# Nanobody substitutions against an Erwiniaceae excisionase

The target is an excisionase from Erwiniaceae, possibly a single domain of the full protein. The nanobody's site is largely helical, with a short strand and several loops contributing, and it mixes hydrophobic, aromatic and charged side chains.

Target sequence: MINLECVPISMYCRATGESIEVINKRVRTGIWQEGRHVLRIYGVRERWIDLAAVDEWARKSRPSKDFEPNWAALDDH

Starting nanobody: QVQLVESGGGLVQAGGSLRLSCAASGSISYPLRAGWYRQAPGKQRELVAAITLTHGIKYADSVKGRFTLSRDNAKNTVYLQMNSLKPEDTAVYYCNVMLFDEYWGQGTQVTVSS

Co-folded model of the target and the binder:
Amino acid sequence: MINLECVPISMYCRATGESIEVINKRVRTGIWQEGRHVLRIYGVRERWIDLAAVDEWARKSRPSKDFEPNWAALDDH
Amino acid sequence: QVQLVESGGGLVQAGGSLRLSCAASGSISYPLRAGWYRQAPGKQRELVAAITLTHGIKYADSVKGRFTLSRDNAKNTVYLQMNSLKPEDTAVYYCNVMLFDEYWGQGTQVTVSS
């Protein structure tokens, strides 16, 4: 059974504290892949994040420490 | 709907330890964020510790080295091991999970006596 949980990139960034710039760098450097971790859906302008793909990536590799999440944004609750 | 049930709070002497647990009642396959916040009387709620989907873990500076966050995906549970407790750690501790919606537990009181 395929789990297709995906969220808009804006929601992903807000929830995790990661910036768009960090995600763009991962794609630019090949750490994440278009069509696997970051998705473009026909008719939808905003990019989406495939949660299963990101979890798989995180389990198989140690996440980069290039950018820290913005924990202050998480405290706005 | 997801319901979060906290346990493990209570009264403990300074220097002691407590382990908080937060069990989710629904299926949570890939939470974007899970962790703990706390609120002491008269203060704003603050982040204590959180783990994100990329498995990064962040701690508040005031708890680094003393608190350890862990996650058991098979039991759908997040844990906070609190060691070397101080009176200033006294607060209501809230479990927080973010998926599509944000979910909060009802809170568990931790009181650290001198």

Residues are numbered sequentially along each chain, not by an antibody scheme. Every structure, gain, loss and neutral effect described here is a computational estimate, not a measurement. Each trial is compared with the parent sequence, meaning the best design up to that point, and all substitutions are in the binder.

## Trial 1: positions 32 and 53

With isoleucine in place of Leu32 (CDR1) and arginine in place of Leu53 (CDR2), the nanobody is predicted to bind worse. In the parent, Leu32 sits against the target's Val7, Met11, Tyr12, Ala15 and Leu51, while Leu53 meets its Leu51, Val54 and Asp55. The variant cannot be placed reliably. Branching near the backbone or a charge on this mostly hydrophobic surface could each be responsible.

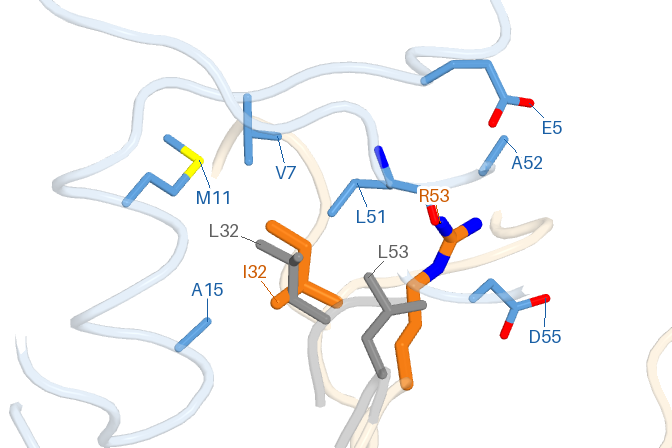
Isoleucine at 32 and arginine at 53 near the target's Met11, Leu51 and Asp55, with old side chains gray, new ones orange and target residues blue. Only one of the repeated predictions is pictured each time, with dashes for its possible hydrogen bonds; only those that persist from model to model count as bonds in the text.

## Trial 2: positions 30 and 53

Glycine in place of Tyr30 (CDR1), together with methionine in place of Leu53, is computed to be unfavorable. The Tyr30 ring covers the target's Leu51, Ala52 and Asp55, and glycine has no side chain to take over. Methionine is the milder change, but the variant's position is uncertain and the two effects cannot be separated.

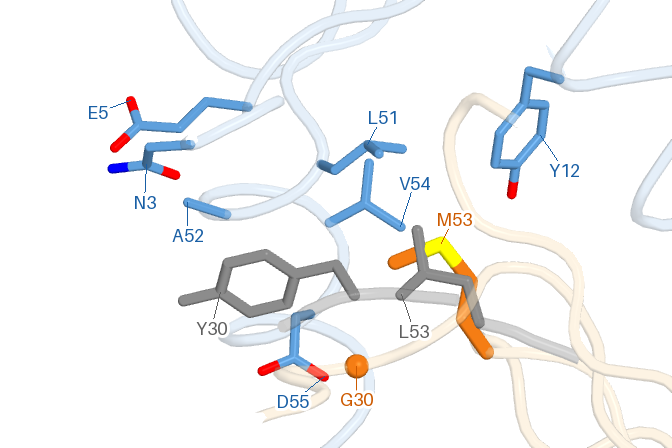
Glycine at 30 and methionine at 53 near the target's Leu51, Ala52, Val54 and Asp55.

## Trial 3: position 54

Proline in place of Thr54 (CDR2) is predicted to impair binding severely. The threonine hydrogen-bonds to the target's Glu18 and rests against its Trp57. No dependable complex emerges for the variant, plausibly because proline cannot donate a hydrogen bond and restricts the loop's backbone.

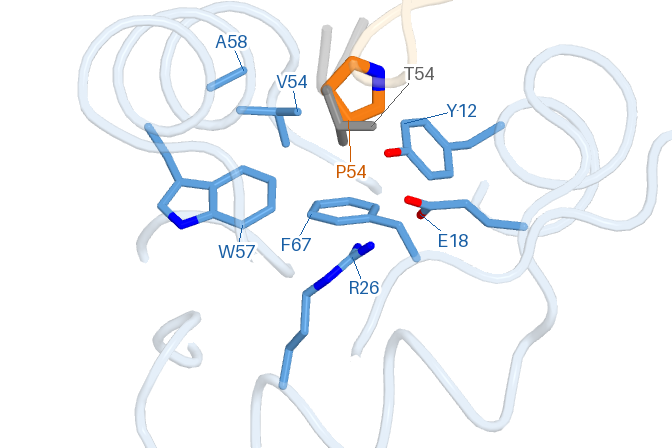
Proline at 54 near the target's Glu18 and Trp57.

## Trial 4: positions 57 and 99

Tyrosine in place of Ile57 (CDR2) and threonine in place of Leu99 (CDR3) are together predicted to improve binding. Ile57 has no persistent contact with the target, and the tyrosine only grazes the target's Trp71. Position 99 brushes the target's Met11 both before and after, while the binder's Ala50 loses its contact with Trp71. These contacts do not explain the gain. The variant, with both substitutions, becomes the parent sequence.

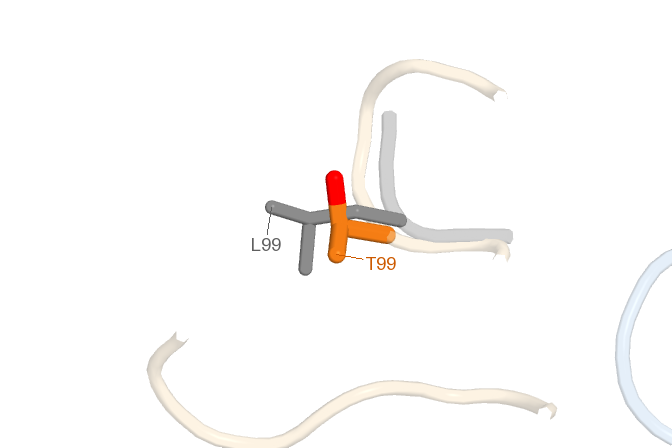
Threonine in place of Leu99, with no target residue close enough to be drawn.

## Trial 5: positions 54 and 58

A variant with leucine in place of Thr54 and tryptophan in place of Lys58 (CDR2) is predicted to bind far worse. Leucine lacks a hydroxyl for the target's Glu18, and tryptophan adds bulk where the lysine lies against the target's Trp71. Either could disrupt the fit, and the modelled complex is too uncertain to show which does.

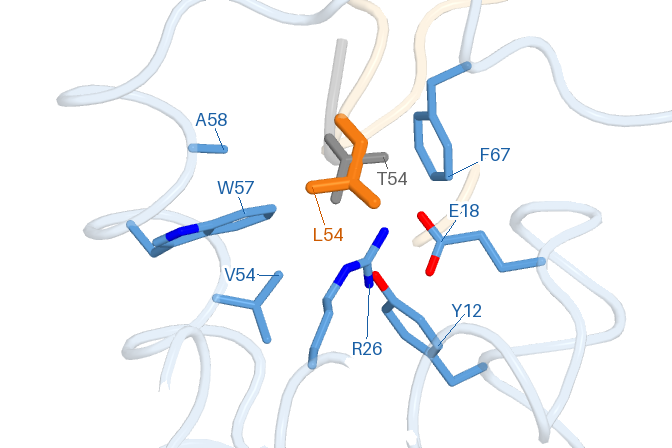
Leucine at 54 near the target's Glu18, Val54 and Trp57.

## Trial 6: position 54

Proline in place of Thr54, now in the parent carrying Tyr57 and Thr99, is computed to be highly unfavorable. The threonine still engages the target's Glu18 and Trp57 in this parent, and the variant again has no trustworthy placement.

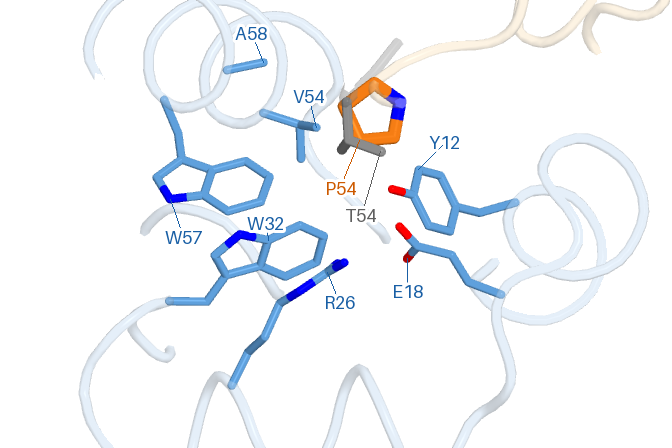
Proline at 54 near the target's Tyr12, Glu18 and Trp57.

## Trial 7: positions 32 and 53

Combining isoleucine in place of Leu32 with glutamate in place of Leu53 is predicted to impair binding greatly. Both leucines touch the target's Leu51 in the parent, and Leu53 also borders its Asp55, which could repel a glutamate. That remains an inference, since the variant's binding mode is unresolved and isoleucine may contribute.

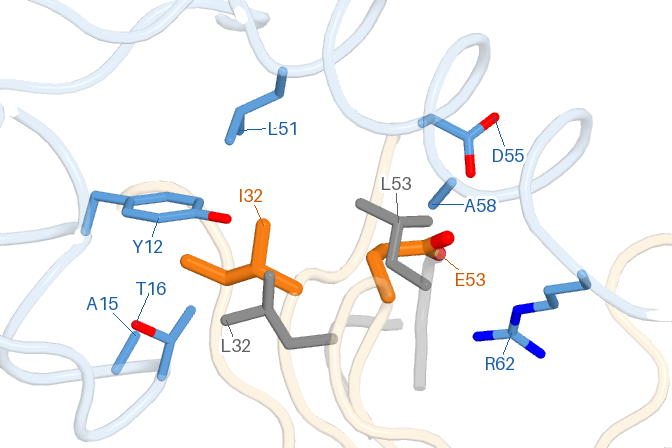
Isoleucine at 32 and glutamate at 53 near the target's Tyr12, Ala15, Leu51 and Asp55.

## Trial 8: positions 32 and 57

With methionine in place of Leu32 and isoleucine in place of Tyr57, the design is predicted to bind better. In this parent, Leu32 contacts the target's Tyr12, Ala15 and Leu51. Methionine keeps these and also reaches Val7 and Met11, as the leucine did in the starting design. Its flexible, unbranched chain may suit this hydrophobic patch. Restoring Ile57 gives up only a glancing contact with the target's Trp71, although neither substitution is tested alone. The new parent sequence carries Met32 and Thr99.

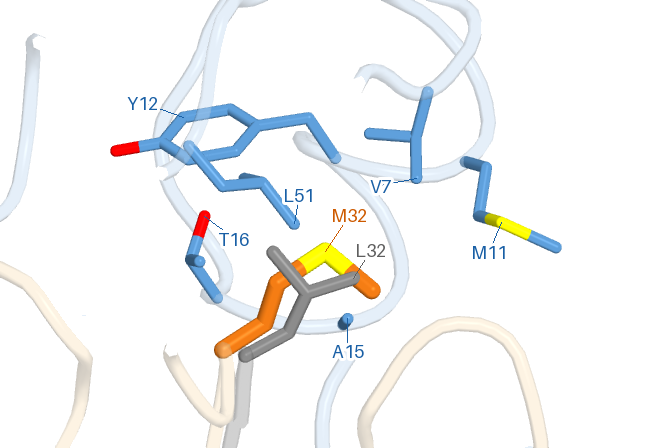
Methionine at 32 among the target's Val7, Met11, Tyr12, Ala15 and Leu51.

## Trial 9: positions 33 and 59

Histidine in place of Arg33 (CDR1), paired with phenylalanine in place of Tyr59 (CDR2), is computed to be strongly unfavorable. Arg33 hydrogen-bonds to the backbone of the target's Ala15 and lies against Ala15 and Leu74, whereas the binder's Tyr59 makes no lasting contact. Histidine's shorter reach is the likelier cause, but the variant yields no reliable structure to support this.

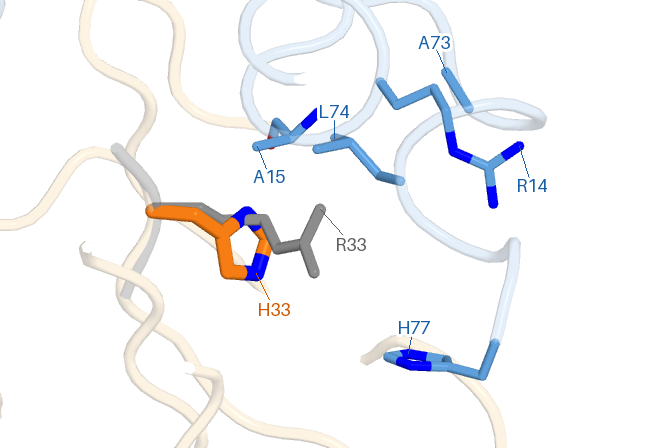
Histidine at 33 near the target's Ala15 and Leu74, with the variant laid onto the parent's pose.

## Trial 10: position 54

Proline in place of Thr54 in the Met32 parent is predicted to bind much worse. This time the complex can be interpreted: proline touches the target's Glu18 and Trp57, but the hydrogen bond to Glu18 is gone. Simply occupying the space appears insufficient.

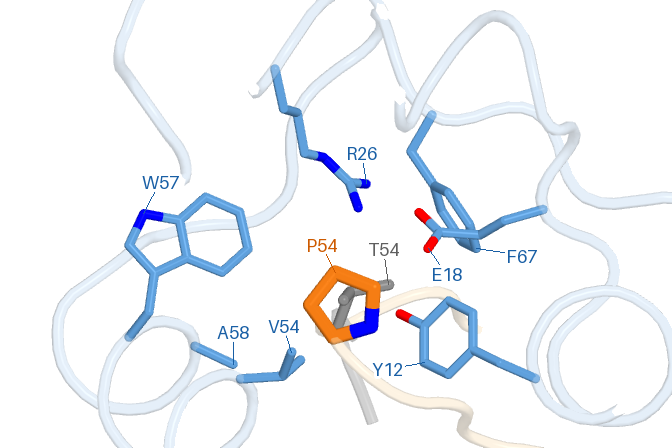
Proline at 54 beside the target's Glu18, Trp57 and Ala58.

## Trial 11: positions 30 and 56

Serine in place of Tyr30 and proline in place of Gly56 (CDR2) are jointly predicted to impair binding heavily. Serine is too small to cover the target's Glu5, Leu51, Ala52 and Asp55 as the tyrosine does. Gly56 only skims the target's Pro69, but proline could distort the loop there. Without a credible placement, neither explanation can be singled out.

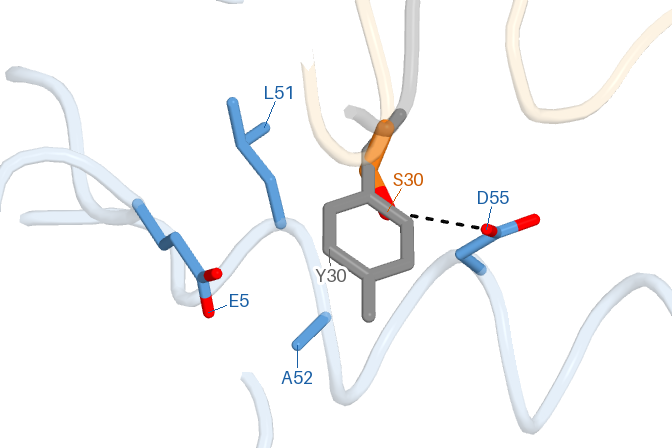
Serine at 30 near the target's Glu5, Leu51, Ala52 and Asp55.

## Trial 12: position 56

Tyrosine in place of Gly56 is computed to be highly favorable. Where glycine hardly reaches the target's Pro69, tyrosine nestles against its Pro63, Phe67, Pro69 and Trp71 and hydrogen-bonds to the backbone of Ser64. Prolines and aromatic residues are good partners for an aromatic ring, so filling this space probably explains the gain. Elsewhere, the binder's Ser29 gains contact with the target's Glu5, and the binder's Met98 loses contact with the target's Ala15. Tyr56 joins the parent sequence.

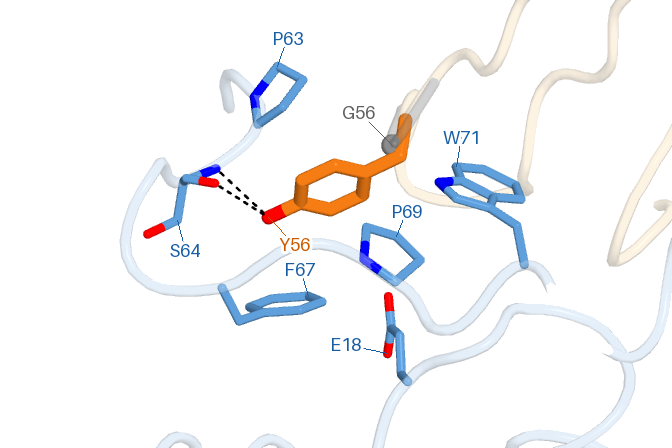
Tyrosine at 56 with the target's Pro63, Ser64, Phe67, Pro69 and Trp71.

## Trial 13: positions 52 and 100

With histidine in place of Thr52 (CDR2) and leucine in place of Phe100 (CDR3), the nanobody is predicted to bind far worse. Position 52 keeps the target's Thr16 but loses Trp71, and position 100 keeps the target's Met11 but loses Val7. The binder's Ser29, Arg33 and Leu47 also shed contacts. The fit seems to loosen broadly, and either substitution could be the cause.

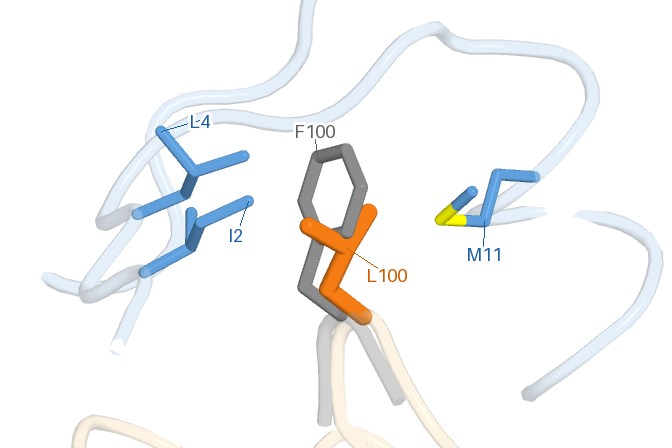
Leucine at 100 near the target's Ile2, Leu4 and Met11, with the parent binder laid onto the new pose.

## Trial 14: position 32

Phenylalanine in place of Met32 is predicted to impair binding sharply. The ring touches the target's Ala15, Thr16 and Leu51 but gives up Val7, Met11 and Tyr12. Next door, the binder's Arg33 loses its hydrogen bond and packing with Ala15. Gains elsewhere, including a salt bridge from the binder's Arg71 to the target's Asp55, do not compensate. The rigid ring probably fits the patch poorly and shifts the binder.

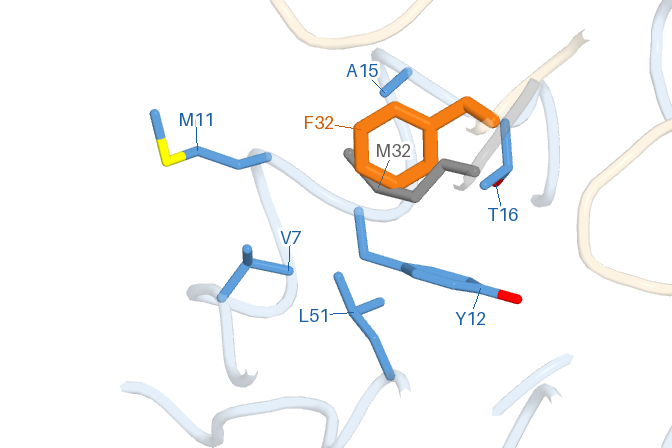
Phenylalanine at 32 near the target's Met11, Tyr12, Ala15, Thr16 and Leu51.

## Trial 15: position 56

Arginine in place of Tyr56 is computed to be unfavorable. It makes only faint contact with the target's Trp71, losing the packing with Pro63, Phe67 and Pro69 and the bond to the Ser64 backbone. A long, charged side chain apparently cannot stand in for the ring.

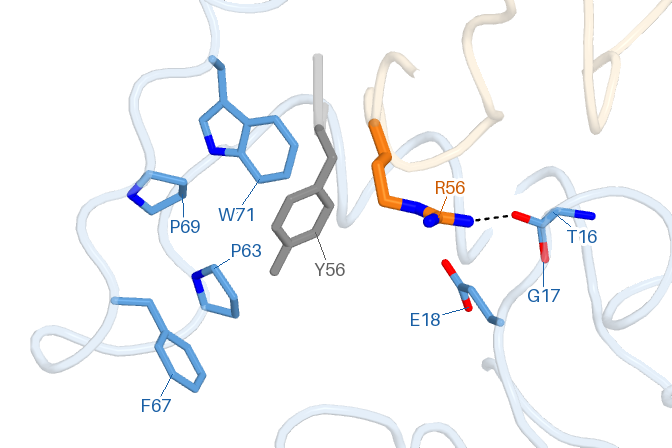
Arginine at 56 near the target's Pro63, Phe67, Pro69 and Trp71.

## Trial 16: positions 30 and 56

A design with alanine in place of Tyr30 and aspartate in place of Tyr56 is predicted to bind much worse. Alanine retains the target's Leu51 and Asp55 but not Glu5 or Ala52. Aspartate keeps the target's Pro69 and Trp71 and forms a salt bridge with Lys65, but it loses Pro63, Ser64 and Phe67 and sits near the like-charged Glu18. Lost packing at both positions and charge repulsion may all contribute.

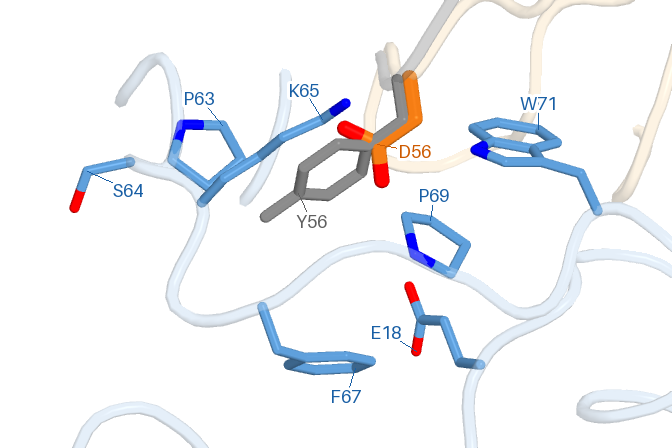
Aspartate at 56 near the target's Glu18, Lys65, Pro69 and Trp71.

## Trial 17: position 102

Tyrosine in place of Glu102 (CDR3) is predicted to impair binding. The glutamate hydrogen-bonds to and lies against the target's terminal His77, whereas tyrosine holds no stable contact. Losing that polar pairing likely outweighs the contact regained between the binder's Met98 and the target's Ala15.

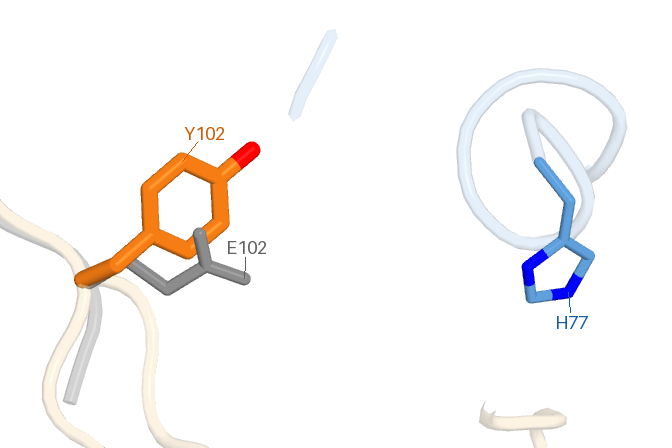
Tyrosine at 102 with the target's His77.

## Trial 18: position 54

Serine in place of Thr54 is computed to be unfavorable. It preserves the hydrogen bond to the target's Glu18 and adds one to Tyr12, but no longer touches Trp57. Elsewhere, the binder's Met98 regains the target's Ala15 while the binder's Leu47 loses the target's Leu74. Taken with the proline variants, this suggests that threonine's hydroxyl and methyl group both matter.

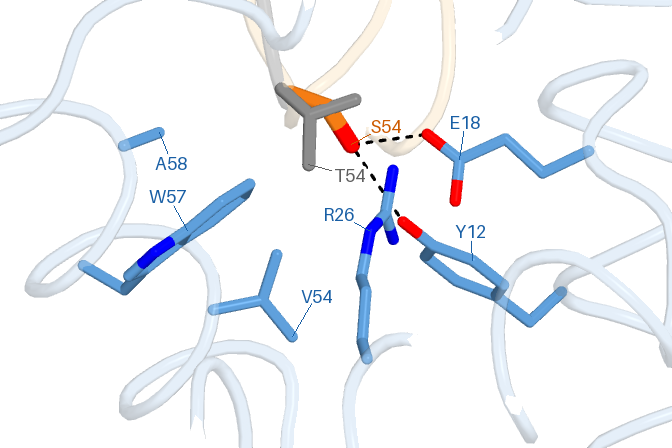
Serine at 54 near the target's Tyr12, Glu18 and Trp57.

## Final design

The best design comes from trial 12, with methionine in place of Leu32, tyrosine in place of Gly56 and threonine in place of Leu99. It is predicted to bind far better than the starting nanobody, and its interface is modelled with confidence.

Final nanobody: QVQLVESGGGLVQAGGSLRLSCAASGSISYPMRAGWYRQAPGKQRELVAAITLTHYIKYADSVKGRFTLSRDNAKNTVYLQMNSLKPEDTAVYYCNVMTFDEYWGQGTQVTVSS

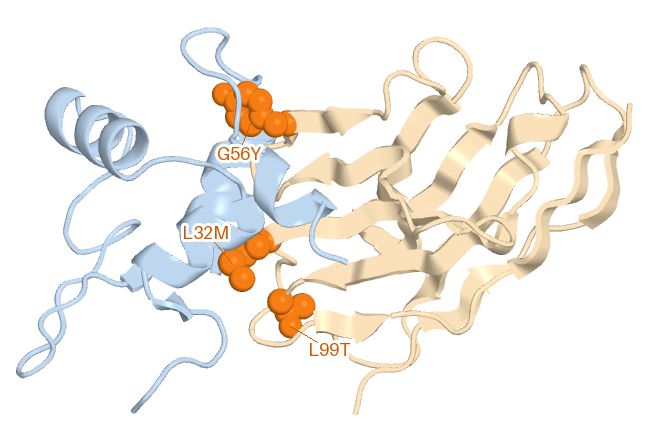
The final complex, with the target pale blue, the binder pale orange and side chains that differ from the start as orange spheres.

## What the target wants from a binder

In CDR2, the predictions favor tyrosine at 56, with its ring among the target's Pro63, Phe67, Pro69 and Trp71 and a hydrogen bond to the Ser64 backbone. They also favor threonine at 54, which serves both Glu18 and Trp57 of the target. A flexible hydrophobic side chain such as methionine is preferred at 32, facing the target's Val7, Met11, Tyr12, Ala15 and Leu51. In CDR3, glutamate at 102 suits the target's His77.

The binder's Tyr30 and Leu53 cover the surface around the target's Leu51, and its Arg33 bonds to the backbone of the target's Ala15. The binder's Thr52 and Lys58 meet the target's Trp71, and its Phe100 meets the target's Val7 and Met11. The predictions favor keeping these residues, though each was changed only alongside another. Thr99 is carried along without evidence of a benefit of its own.

The predictions argue against proline or serine at 54, phenylalanine at 32, arginine at 56 and tyrosine at 102. On the weaker evidence of paired substitutions, they also disfavor small residues at 30, charges at 53, isoleucine at 32, and aspartate or proline at 56.